Designing a minibinder against TonB

The target is protein TonB from an endosymbiont of Tevnia jerichonana.

Target sequence: MPLVRIPPRYPRRALLRRSEGHVVVQFTIDPDGGVSDPKVVEAEPKGFFEQAALRAIRGWKFQPQLENGVAVARSATQTIRFSLKK

Starting binder sequence: MEEEPVIPLELIFSVDPYGIVRITVTGAQREEVEEFFSRPPISEENGRYVFEVTEEEFARFVASGRLLPQPAPAEEE

Predicted structure:
């Protein structure tokens, strides 16, 4: 049973170390708007935010791409930033 | 020939530990986001508009099917 976590939760380990950063996830937008095959293509810093970003994006819905009126799969990226707002 | 919308939009989610989500959009997405949340952006710099929303509001937005993806990097020159 997929429990959609939207938005990503700040990882506790990163919070305790006051670490901030970002992750870029590349994925496929399915014809129904869902996310397939998400993978991290950039993370700064490495090791803190990747799983939080991957876990969150699996629950997102994007606008499907239409070609000649037919919904098609499309490659996309998304940047997710983790910041400690002051 | 009709002009295509600017597709490479910079949509960045900033998540903080207190449950506030900041959504940064460029001009093409600004009106849609403003309409959805019925509020103006909290700041505007260099053509980027920042909206501050709750986790619940963000969840409704991304579940609505209104997200426009950033395209995969394919064009550089």
């Amino acid at each position: 049973m997929p429990l959609v976590r939207i938005p990503p939760r700040y990882p506790r380990r990163a919070l305790l170390r006051r670490s901030e950063g970002h992750v870029v996830v590349q994925f496929t937008i399915d014809p129904d708007g869902g996310v397939s095959d998400p993978k991290v293509v950039e993370a700064e810093p490495k090791g803190f935010f990747e799983q939080a970003a991957l876990r969150a994006i699996r629950g997102w819905k994007f606008q499907p791409q239409l070609e000649n009126g037919v919904a098609v799969a499309r490659s996309a990226t998304q940047t997710i930033r983790f910041s400690l707002k002051k | 020939m009709e002009e295509e919308p600017v597709i490479p939009l910079e949509l960045i989610f900033s998540v903080d530990p207190y449950g506030i989500v900041r959504i940064t959009v460029t001009g093409a997405q600004r009106e849609e986001v403003e309409e959805f949340f019925s509020r103006p952006p909290i700041s505007e710099e260099n053509g980027r508009y920042v909206f501050e929303v709750t986790e619940e509001e963000f969840a409704r937005f991304v579940a609505s099917g209104r997200l426009l993806p950033q395209p995969a990097p394919a064009e550089e020159e």

Every structure here, and every rise, fall or lack of change in binding, is a computational estimate rather than a measurement.

1. The binder's Phe58, in its second helix, rests against the target's Ile6, Pro7 and Trp60, while its loop residue Gly65 grazes target residues Lys61 to Gln63. After Phe58→Gln and Gly65→Ser, does predicted binding go down? Result: Yes, it goes down, and the starting design remains the parent sequence. The variant has no dependable pose. Polar glutamine probably suits this nonpolar patch poorly, though the serine may share the blame.

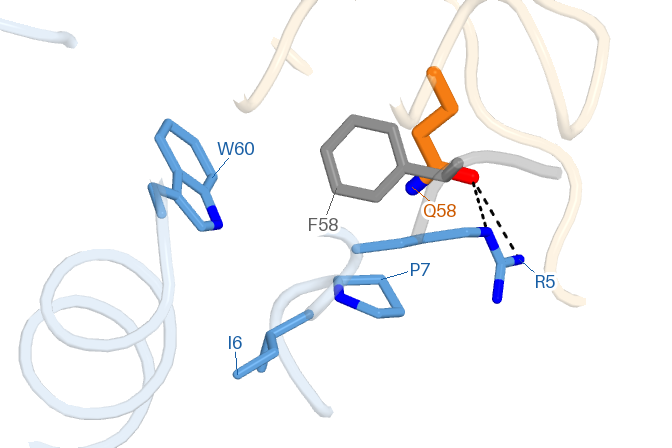
Phe58→Gln near the target's Ile6, Pro7 and Trp60, with the old side chain gray, the new one orange and target residues blue. Only one of the repeated predictions is pictured each time, with dashes for its possible hydrogen bonds; the text follows the consensus of the predictions, so the two can differ.

2. Phe58→Trp enlarges that same ring, and Gln70→Asn shortens a loop residue whose backbone hydrogen-bonds to the target's Thr77. Does predicted binding survive intact? Result: No, it weakens, and both edits are dropped. The binder's placement becomes uncertain. Tryptophan may be too bulky for the site, but its effect cannot be separated from the asparagine's.

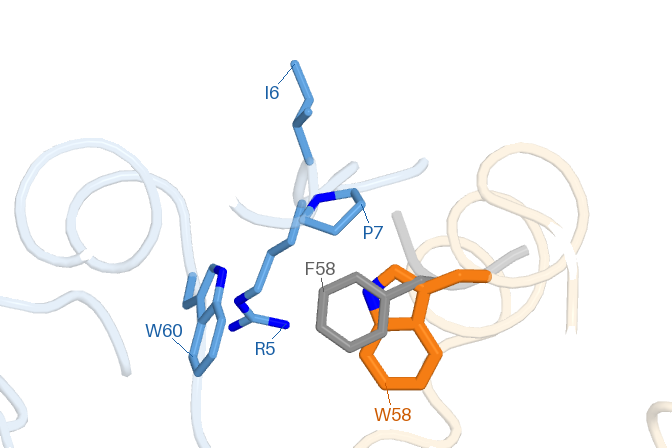
Phe58→Trp near the target's Ile6, Pro7 and Trp60.

3. Phe58→Met comes with Leu67→Asn. The binder's Leu67 lies in a loop against the target's Trp60 and Phe62 and shares a backbone hydrogen bond with its Gln63. Is the variant predicted to bind less well than the parent sequence? Result: Yes, weaker binding is predicted, and neither edit is kept. No convincing complex emerges. Methionine lacks a flat ring and asparagine is polar, so either could loosen the packing around the target's Trp60.

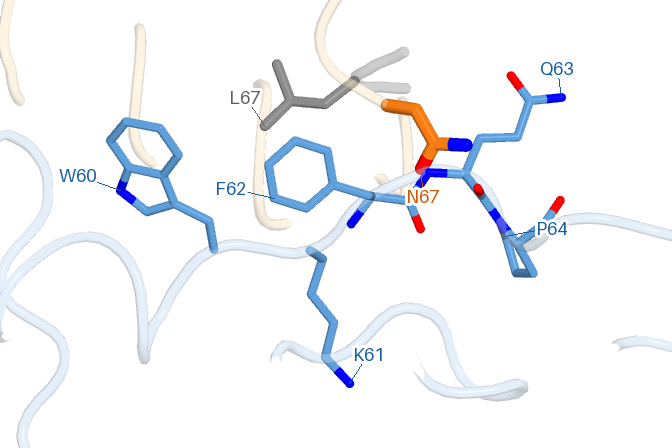
Leu67→Asn, overlaid on the parent's pose, near the target's Trp60, Phe62 and Gln63.

4. Val21→Tyr alters a residue in the binder's second strand that touches the target's Pro7, and Leu67→Pro replaces the leucine beside the target's Trp60 and Phe62. Does the variant lose predicted affinity? Result: Yes, predicted affinity is lost, and the parent sequence stands. The pose is unresolved. Proline constrains the backbone and has no amide hydrogen to donate, which could disrupt pairing with the target's Gln63; tyrosine may also crowd its site.

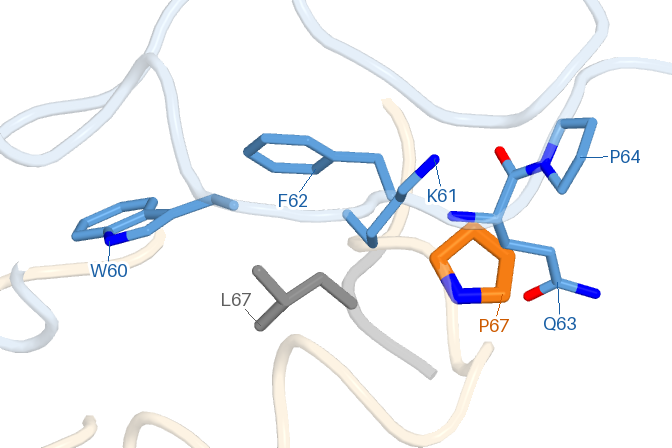
Leu67→Pro, overlaid on the parent's pose, near the target's Trp60, Phe62 and Gln63.

5. In the binder's first strand, Ile12 leans on the target's Arg81, while Phe13 contacts the target's Trp60 and pairs with the Arg81 backbone. After Ile12→Val and Phe13→Arg, does predicted binding fall? Result: Yes, it falls, and the pair is discarded. The variant cannot be placed reliably. Arginine is the likelier cause, since it brings a charge to a nonpolar contact on an already positive target.

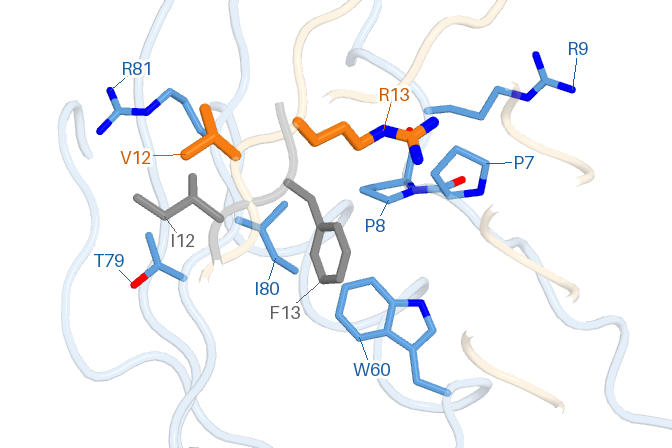
Ile12→Val and Phe13→Arg, overlaid on the parent's pose, near the target's Trp60, Ile80 and Arg81.

6. Gly65→Tyr and Arg66→His change neighbors in a binder loop. The glycine skims the target's Lys61 to Gln63, and the arginine makes no lasting contact. Is predicted binding left intact? Result: No, it weakens, so the parent sequence is unchanged. No clear binding mode appears. Both replacements of Gly65 have accompanied losses, hinting that this loop needs glycine's flexibility, though neither was tried alone.

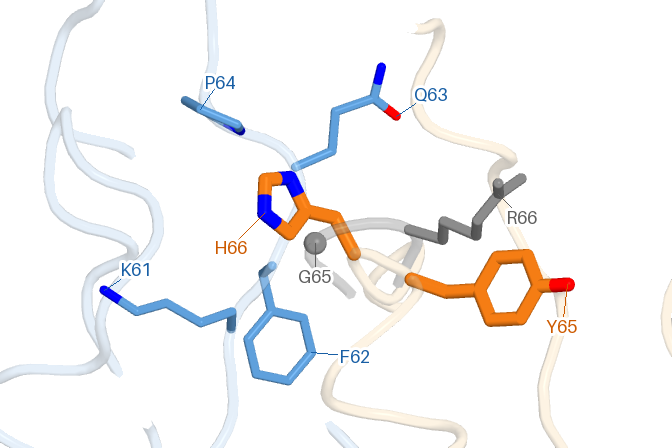
Gly65→Tyr and Arg66→His near the target's Lys61, Phe62 and Gln63.

7. Ser14, in the binder's first strand, only brushes the target's Arg81 and Ser83. Is the Ser14→Glu variant expected to bind less well? Result: No; better binding is expected, and it becomes the parent sequence. Glu14 lies against both residues and hydrogen-bonds to Ser83. Elsewhere, the binder's Arg66 gains a backbone hydrogen bond to the target's Gln63, while its Val62 leaves the target's Ile6. Longer reach and a negative charge in positive surroundings plausibly explain the gain.

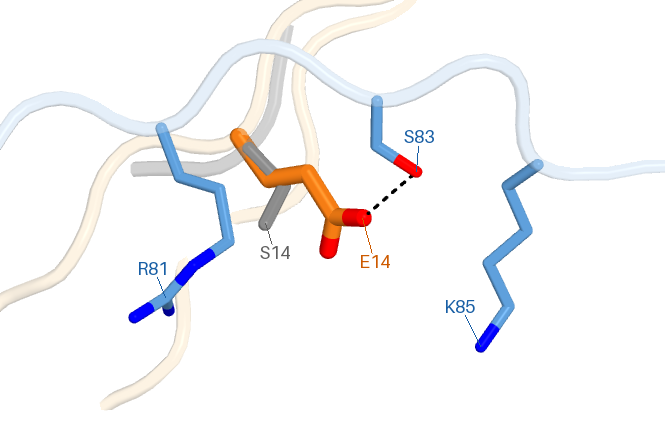
Ser14→Glu near the target's Arg81, Ser83 and Lys85.

8. The binder's Val62, in the second helix, sits against the target's Trp60 and pairs with its Lys61 backbone. Binder Gln70 hydrogen-bonds to the target's Thr77. Do Val62→His and Gln70→Asp cost predicted affinity? Result: Yes, a great deal is lost, and neither is kept. No trustworthy pose remains. Histidine may fit badly beside Trp60, or the shorter aspartate may miss Thr77; this round cannot tell which.

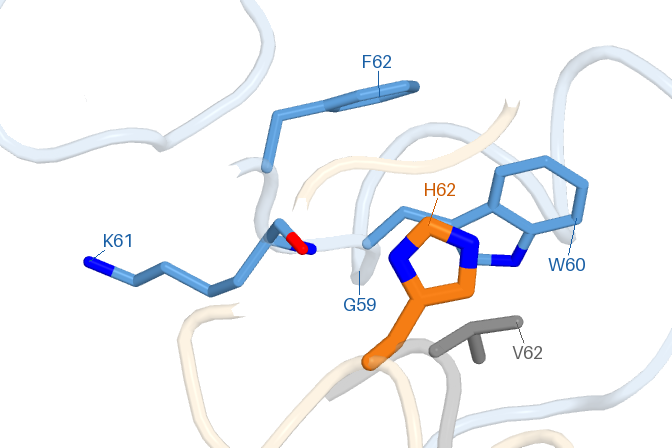
Val62→His, overlaid on the parent's pose, near the target's Trp60, Lys61 and Phe62.

9. Val62→Met and Leu67→Phe enlarge two binder side chains that touch the target's Trp60, the leucine also contacting its Lys61, Phe62 and Gln63. After these edits, does predicted binding go down? Result: Yes, it goes down, and the parent sequence stays. Met62 touches the target's Trp60 and Phe62, while Phe67 shifts to its Phe62 and Gln78. The backbone hydrogen bonds to the target's Lys61 and Gln63 disappear, suggesting that the added bulk pushes the chains out of alignment.

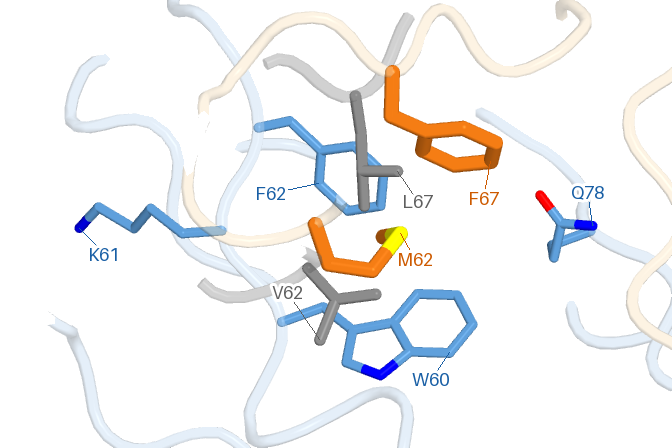
Val62→Met and Leu67→Phe near the target's Trp60, Phe62 and Gln78.

10. Val62→His now comes alone, replacing the valine that meets the target's Trp60 and Lys61. Does predicted binding survive it intact? Result: No, it weakens sharply, and the edit is dropped. The pose is again uncertain. Histidine is thus enough to cause a large loss without Gln70→Asp, probably because a rigid, polar ring fits poorly where a nonpolar side chain met Trp60.

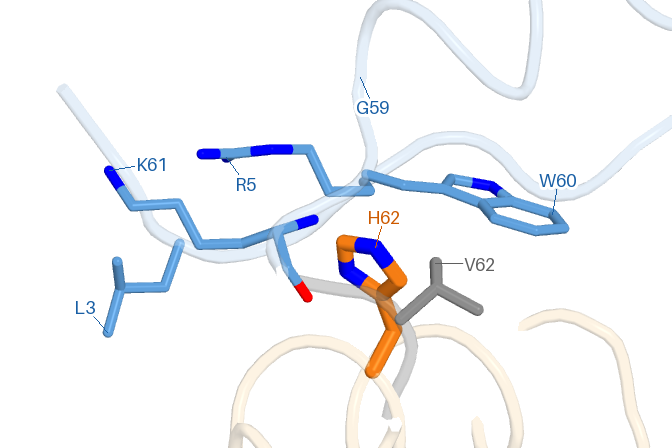
Val62→His near the target's Gly59, Trp60 and Lys61.

11. Ile12→Glu replaces the binder residue lying against the target's Arg81, and Arg22→Tyr changes a second-strand residue in faint contact with the target's Lys85. Is poorer binding expected? Result: Yes, poorer binding is expected, and both edits are set aside. Although the charge changes look suitable for a positive surface, the variant finds no settled position, leaving no contacts to explain the loss.

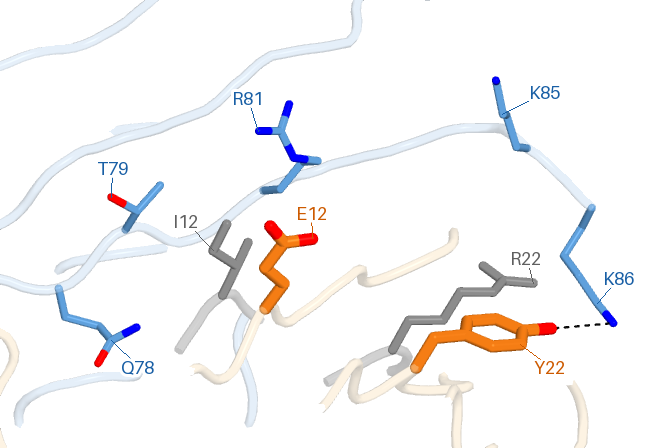
Ile12→Glu and Arg22→Tyr near the target's Arg81, Lys85 and Lys86.

12. Val6→Pro changes a loop residue near the binder's N-terminus that has no regular target contact. It comes with Val62→Met, beside the target's Trp60 and Lys61. Does the variant lose predicted affinity? Result: No, it gains predicted affinity and becomes the parent sequence. Pro6 settles against the target's Gln26 and Ser75 to Thr77, and binder Ile7 forms backbone hydrogen bonds with Ser75 and Thr77. Met62 keeps the valine's contacts, although a few others fade, including Glu14's hydrogen bond to the target's Ser83. Proline may stiffen the tail into a shape suited to pairing, but neither edit is isolated. Methionine's acceptability here casts suspicion on Leu67→Phe in round 9.

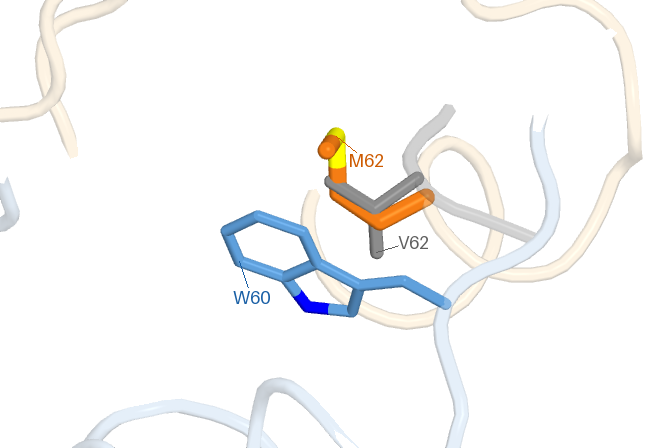
Val62→Met beside the target's Trp60.

13. In the binder's second helix, Ala59 touches the target's Pro7, and Met62 meets its Trp60 and Lys61. After Ala59→Glu and Met62→Trp, does predicted binding drop? Result: Yes, it drops steeply, and the parent sequence is retained. No credible pose is found. Tryptophan may be another ring that position 62 cannot accommodate, and glutamate may be too large and polar beside Pro7.

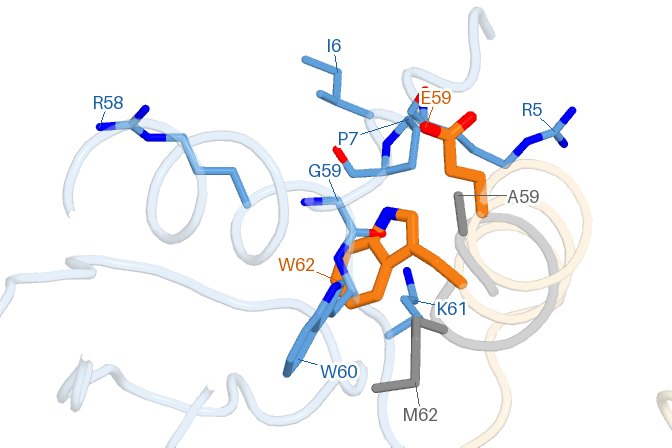
Ala59→Glu and Met62→Trp, overlaid on the parent's pose, near the target's Pro7, Trp60 and Lys61.

14. The binder's Asp16, in the first strand, lightly touches the target's Tyr10, Ser83 and Lys85, and its loop residue Leu68 rests on the target's Gln63. Does predicted binding survive Asp16→Ser and Leu68→Lys intact? Result: Yes, and it improves, so both edits join the parent sequence. Neither new side chain makes much contact. However, binder Tyr18 now lies against the target's Leu84 and hydrogen-bonds to its backbone, and Glu14 regains its bond to the target's Ser83. The benefit may be indirect, with serine letting the neighboring loop settle, though lysine could contribute.

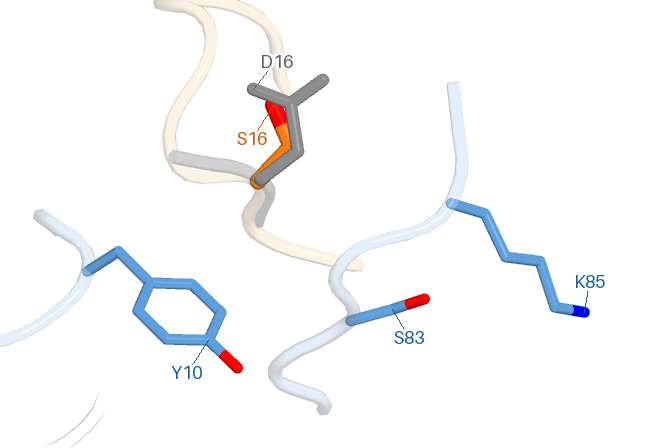
Asp16→Ser near the target's Tyr10, Ser83 and Lys85.

15. Glu4→Arg reverses a charge in the binder's tail, where it grazes the target's Ser75. Phe13→Ile replaces a ring nestled among the target's Pro8, Trp60, Gln78 and Ile80. Is the variant predicted to bind less well than the parent sequence? Result: No; stronger binding is predicted, and both edits are carried forward. Ile13 gives up Pro8 but keeps the other contacts and the backbone pairing with the target's Arg81. Arg4 lies near the target's like-charged Arg74, and binder Glu14 stops touching Arg81. These contacts do not explain the gain, although isoleucine's preference for strands might help.

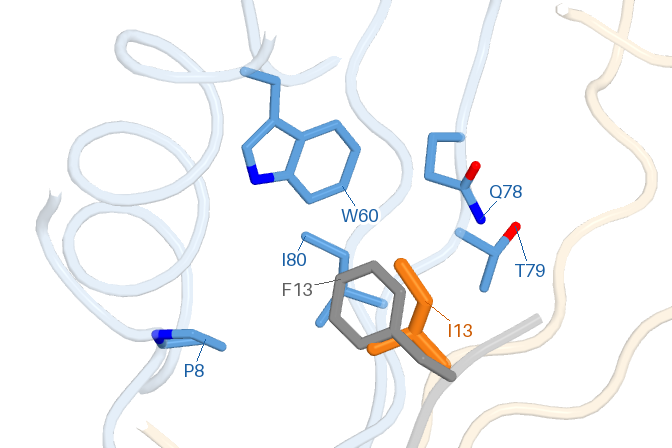
Phe13→Ile near the target's Pro8, Trp60, Gln78 and Ile80.

16. The binder's Ser16 has only glancing contact with the target's Tyr10, Ser83 and Lys85. Does the Ser16→Gln variant lose predicted affinity? Result: No, predicted affinity is roughly preserved, and the parent sequence keeps its serine. Gln16 reaches the target's Lys85 and binder Glu55 meets its Arg9, but binder Tyr18 loses hold of the target's Leu84 and Lys86. The gains and losses seem to cancel.

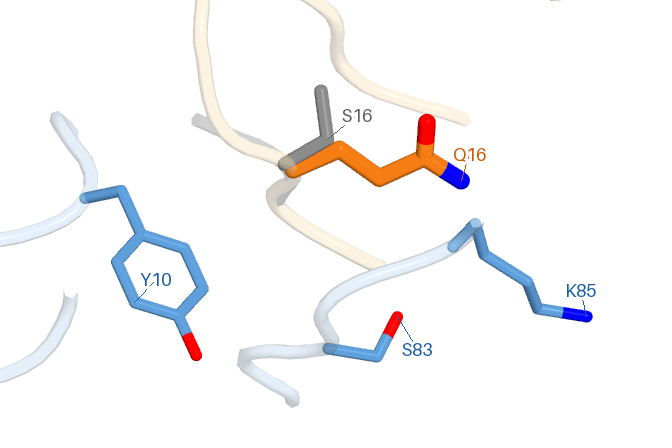
Ser16→Gln near the target's Tyr10, Ser83 and Lys85.

17. The binder's loop residue Leu11 makes a backbone hydrogen bond to the target's Gln78, while Glu35, in the first helix, has no consistent target contact. After Leu11→Met and Glu35→Arg, does predicted binding go down? Result: No, it goes up instead, and this variant becomes the parent sequence. Met11 keeps the same bond and Arg35 stays clear of the target, so the contacts offer no explanation.

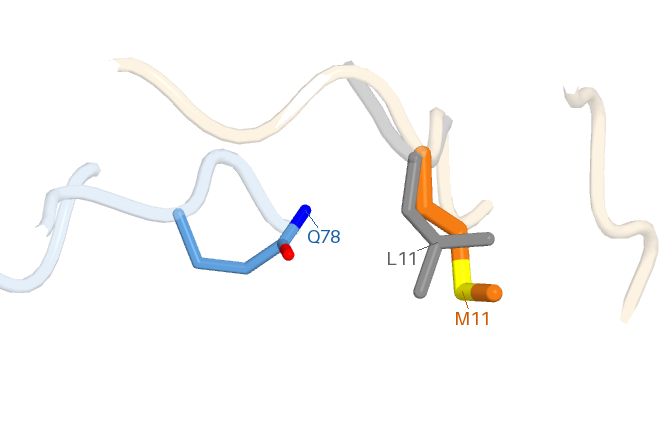
Leu11→Met beside the target's Gln78.

18. The binder's Ile12 now hardly meets the target's Arg81, while Pro17, in the loop after the first strand, contacts the target's Tyr10, Leu15 and Leu84. Does predicted binding survive Ile12→Glu and Pro17→Ala? Result: Yes, essentially intact, but with no gain the edits are not adopted. Glu12 makes no stable contact. Ala17 loses the target's Leu15 but adds a backbone hydrogen bond with its Ser83, and binder Arg22 loses its bond to the target's Lys85. Glutamate's tolerance here points toward Arg22→Tyr as the trouble in round 11, though the parent sequence has since changed.

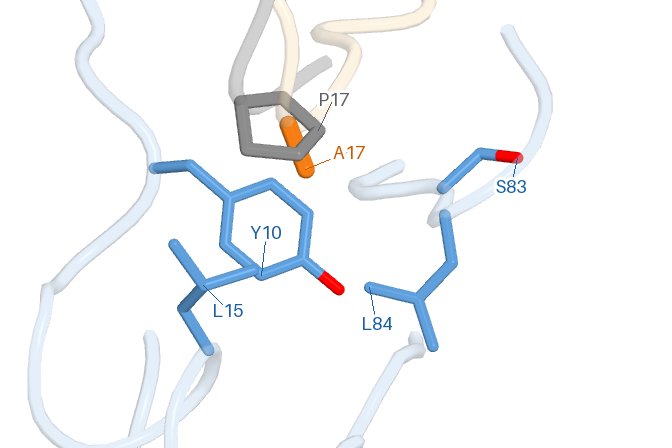
Pro17→Ala near the target's Tyr10, Leu15, Ser83 and Leu84.

19. Pro17→Ala, again beside the target's Tyr10, Leu15 and Leu84, is paired with Glu76→Leu in the binder's C-terminal tail, which has no persistent contact at that position. Is weaker binding expected? Result: No, comparable binding is expected, and the parent sequence stands. Leu76 stays off the target. Ala17 again trades the target's Leu15 for a backbone bond with its Ser83, while binder Tyr18 loses its hydrogen bond to the target's Leu84. Alanine's amide hydrogen, which proline lacks, probably offsets the lost contacts.

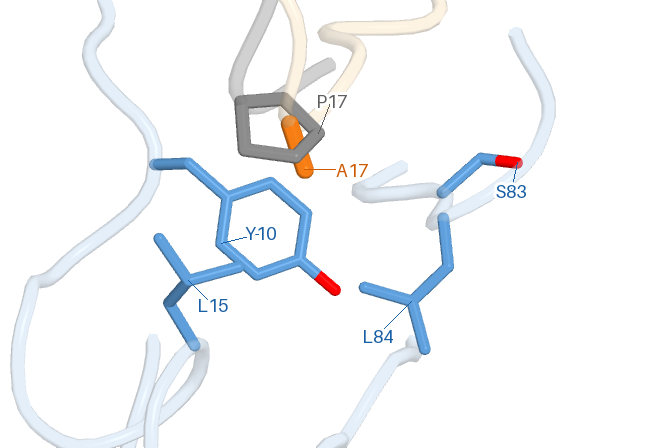
Pro17→Ala beside the target's Tyr10, Leu15, Ser83 and Leu84.

The best design is the one from round 17. It carries Glu4→Arg, Val6→Pro, Leu11→Met, Phe13→Ile, Ser14→Glu, Asp16→Ser, Glu35→Arg, Val62→Met and Leu68→Lys, and is predicted to bind far better than the starting design, with a confidently modelled interface.

Final binder sequence: MEERPPIPLEMIIEVSPYGIVRITVTGAQREEVERFFSRPPISEENGRYVFEVTEEEFARFMASGRLKPQPAPAEEE

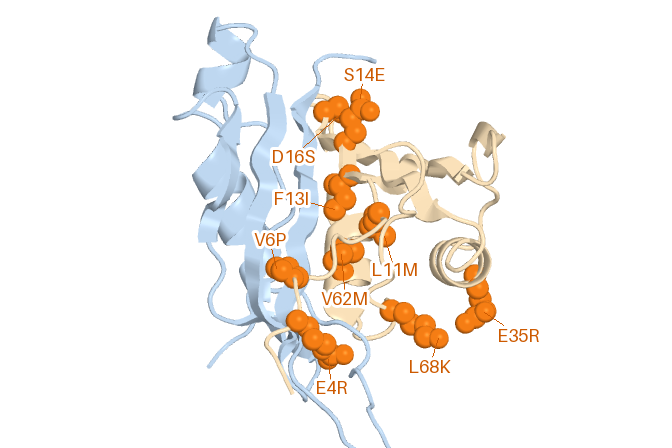
The whole final complex, with the target pale blue, the binder pale orange and the side chains that differ from the start as orange spheres.

The predictions favor a binder that pairs its backbone with two stretches of the target. Binder Ile7, Leu9, Ile13 and Val15 follow the target's strand from Ser75 to Ser83, while binder Met62, Gly65 and Leu67 pair with its Lys61 and Gln63. Nonpolar side chains support this pairing: isoleucine at binder position 13, phenylalanine at 58 and methionine or valine at 62 around the target's Trp60, with Leu67 and Pro69 on its Phe62 and a proline at 6 against its Ser75 to Thr77.

Polar contacts complete the modelled interface. Glutamate at binder position 14, the only improving edit tested alone, reaches the target's Ser83. Binder Glu55 and Glu56 form salt bridges with the target's Arg9, binder Arg4 forms one with its Glu67, and binder Tyr18 and Arg22 hold its backbone from Leu84 to Lys86. Binder position 16 accepts serine or glutamine, and 17 accepts proline or alanine.

The predictions most clearly disfavor histidine at binder position 62. On the weaker evidence of paired edits, they also argue against tryptophan there, arginine at 13, glutamate at 59, and the replacements tried for Phe58, Gly65 and Leu67.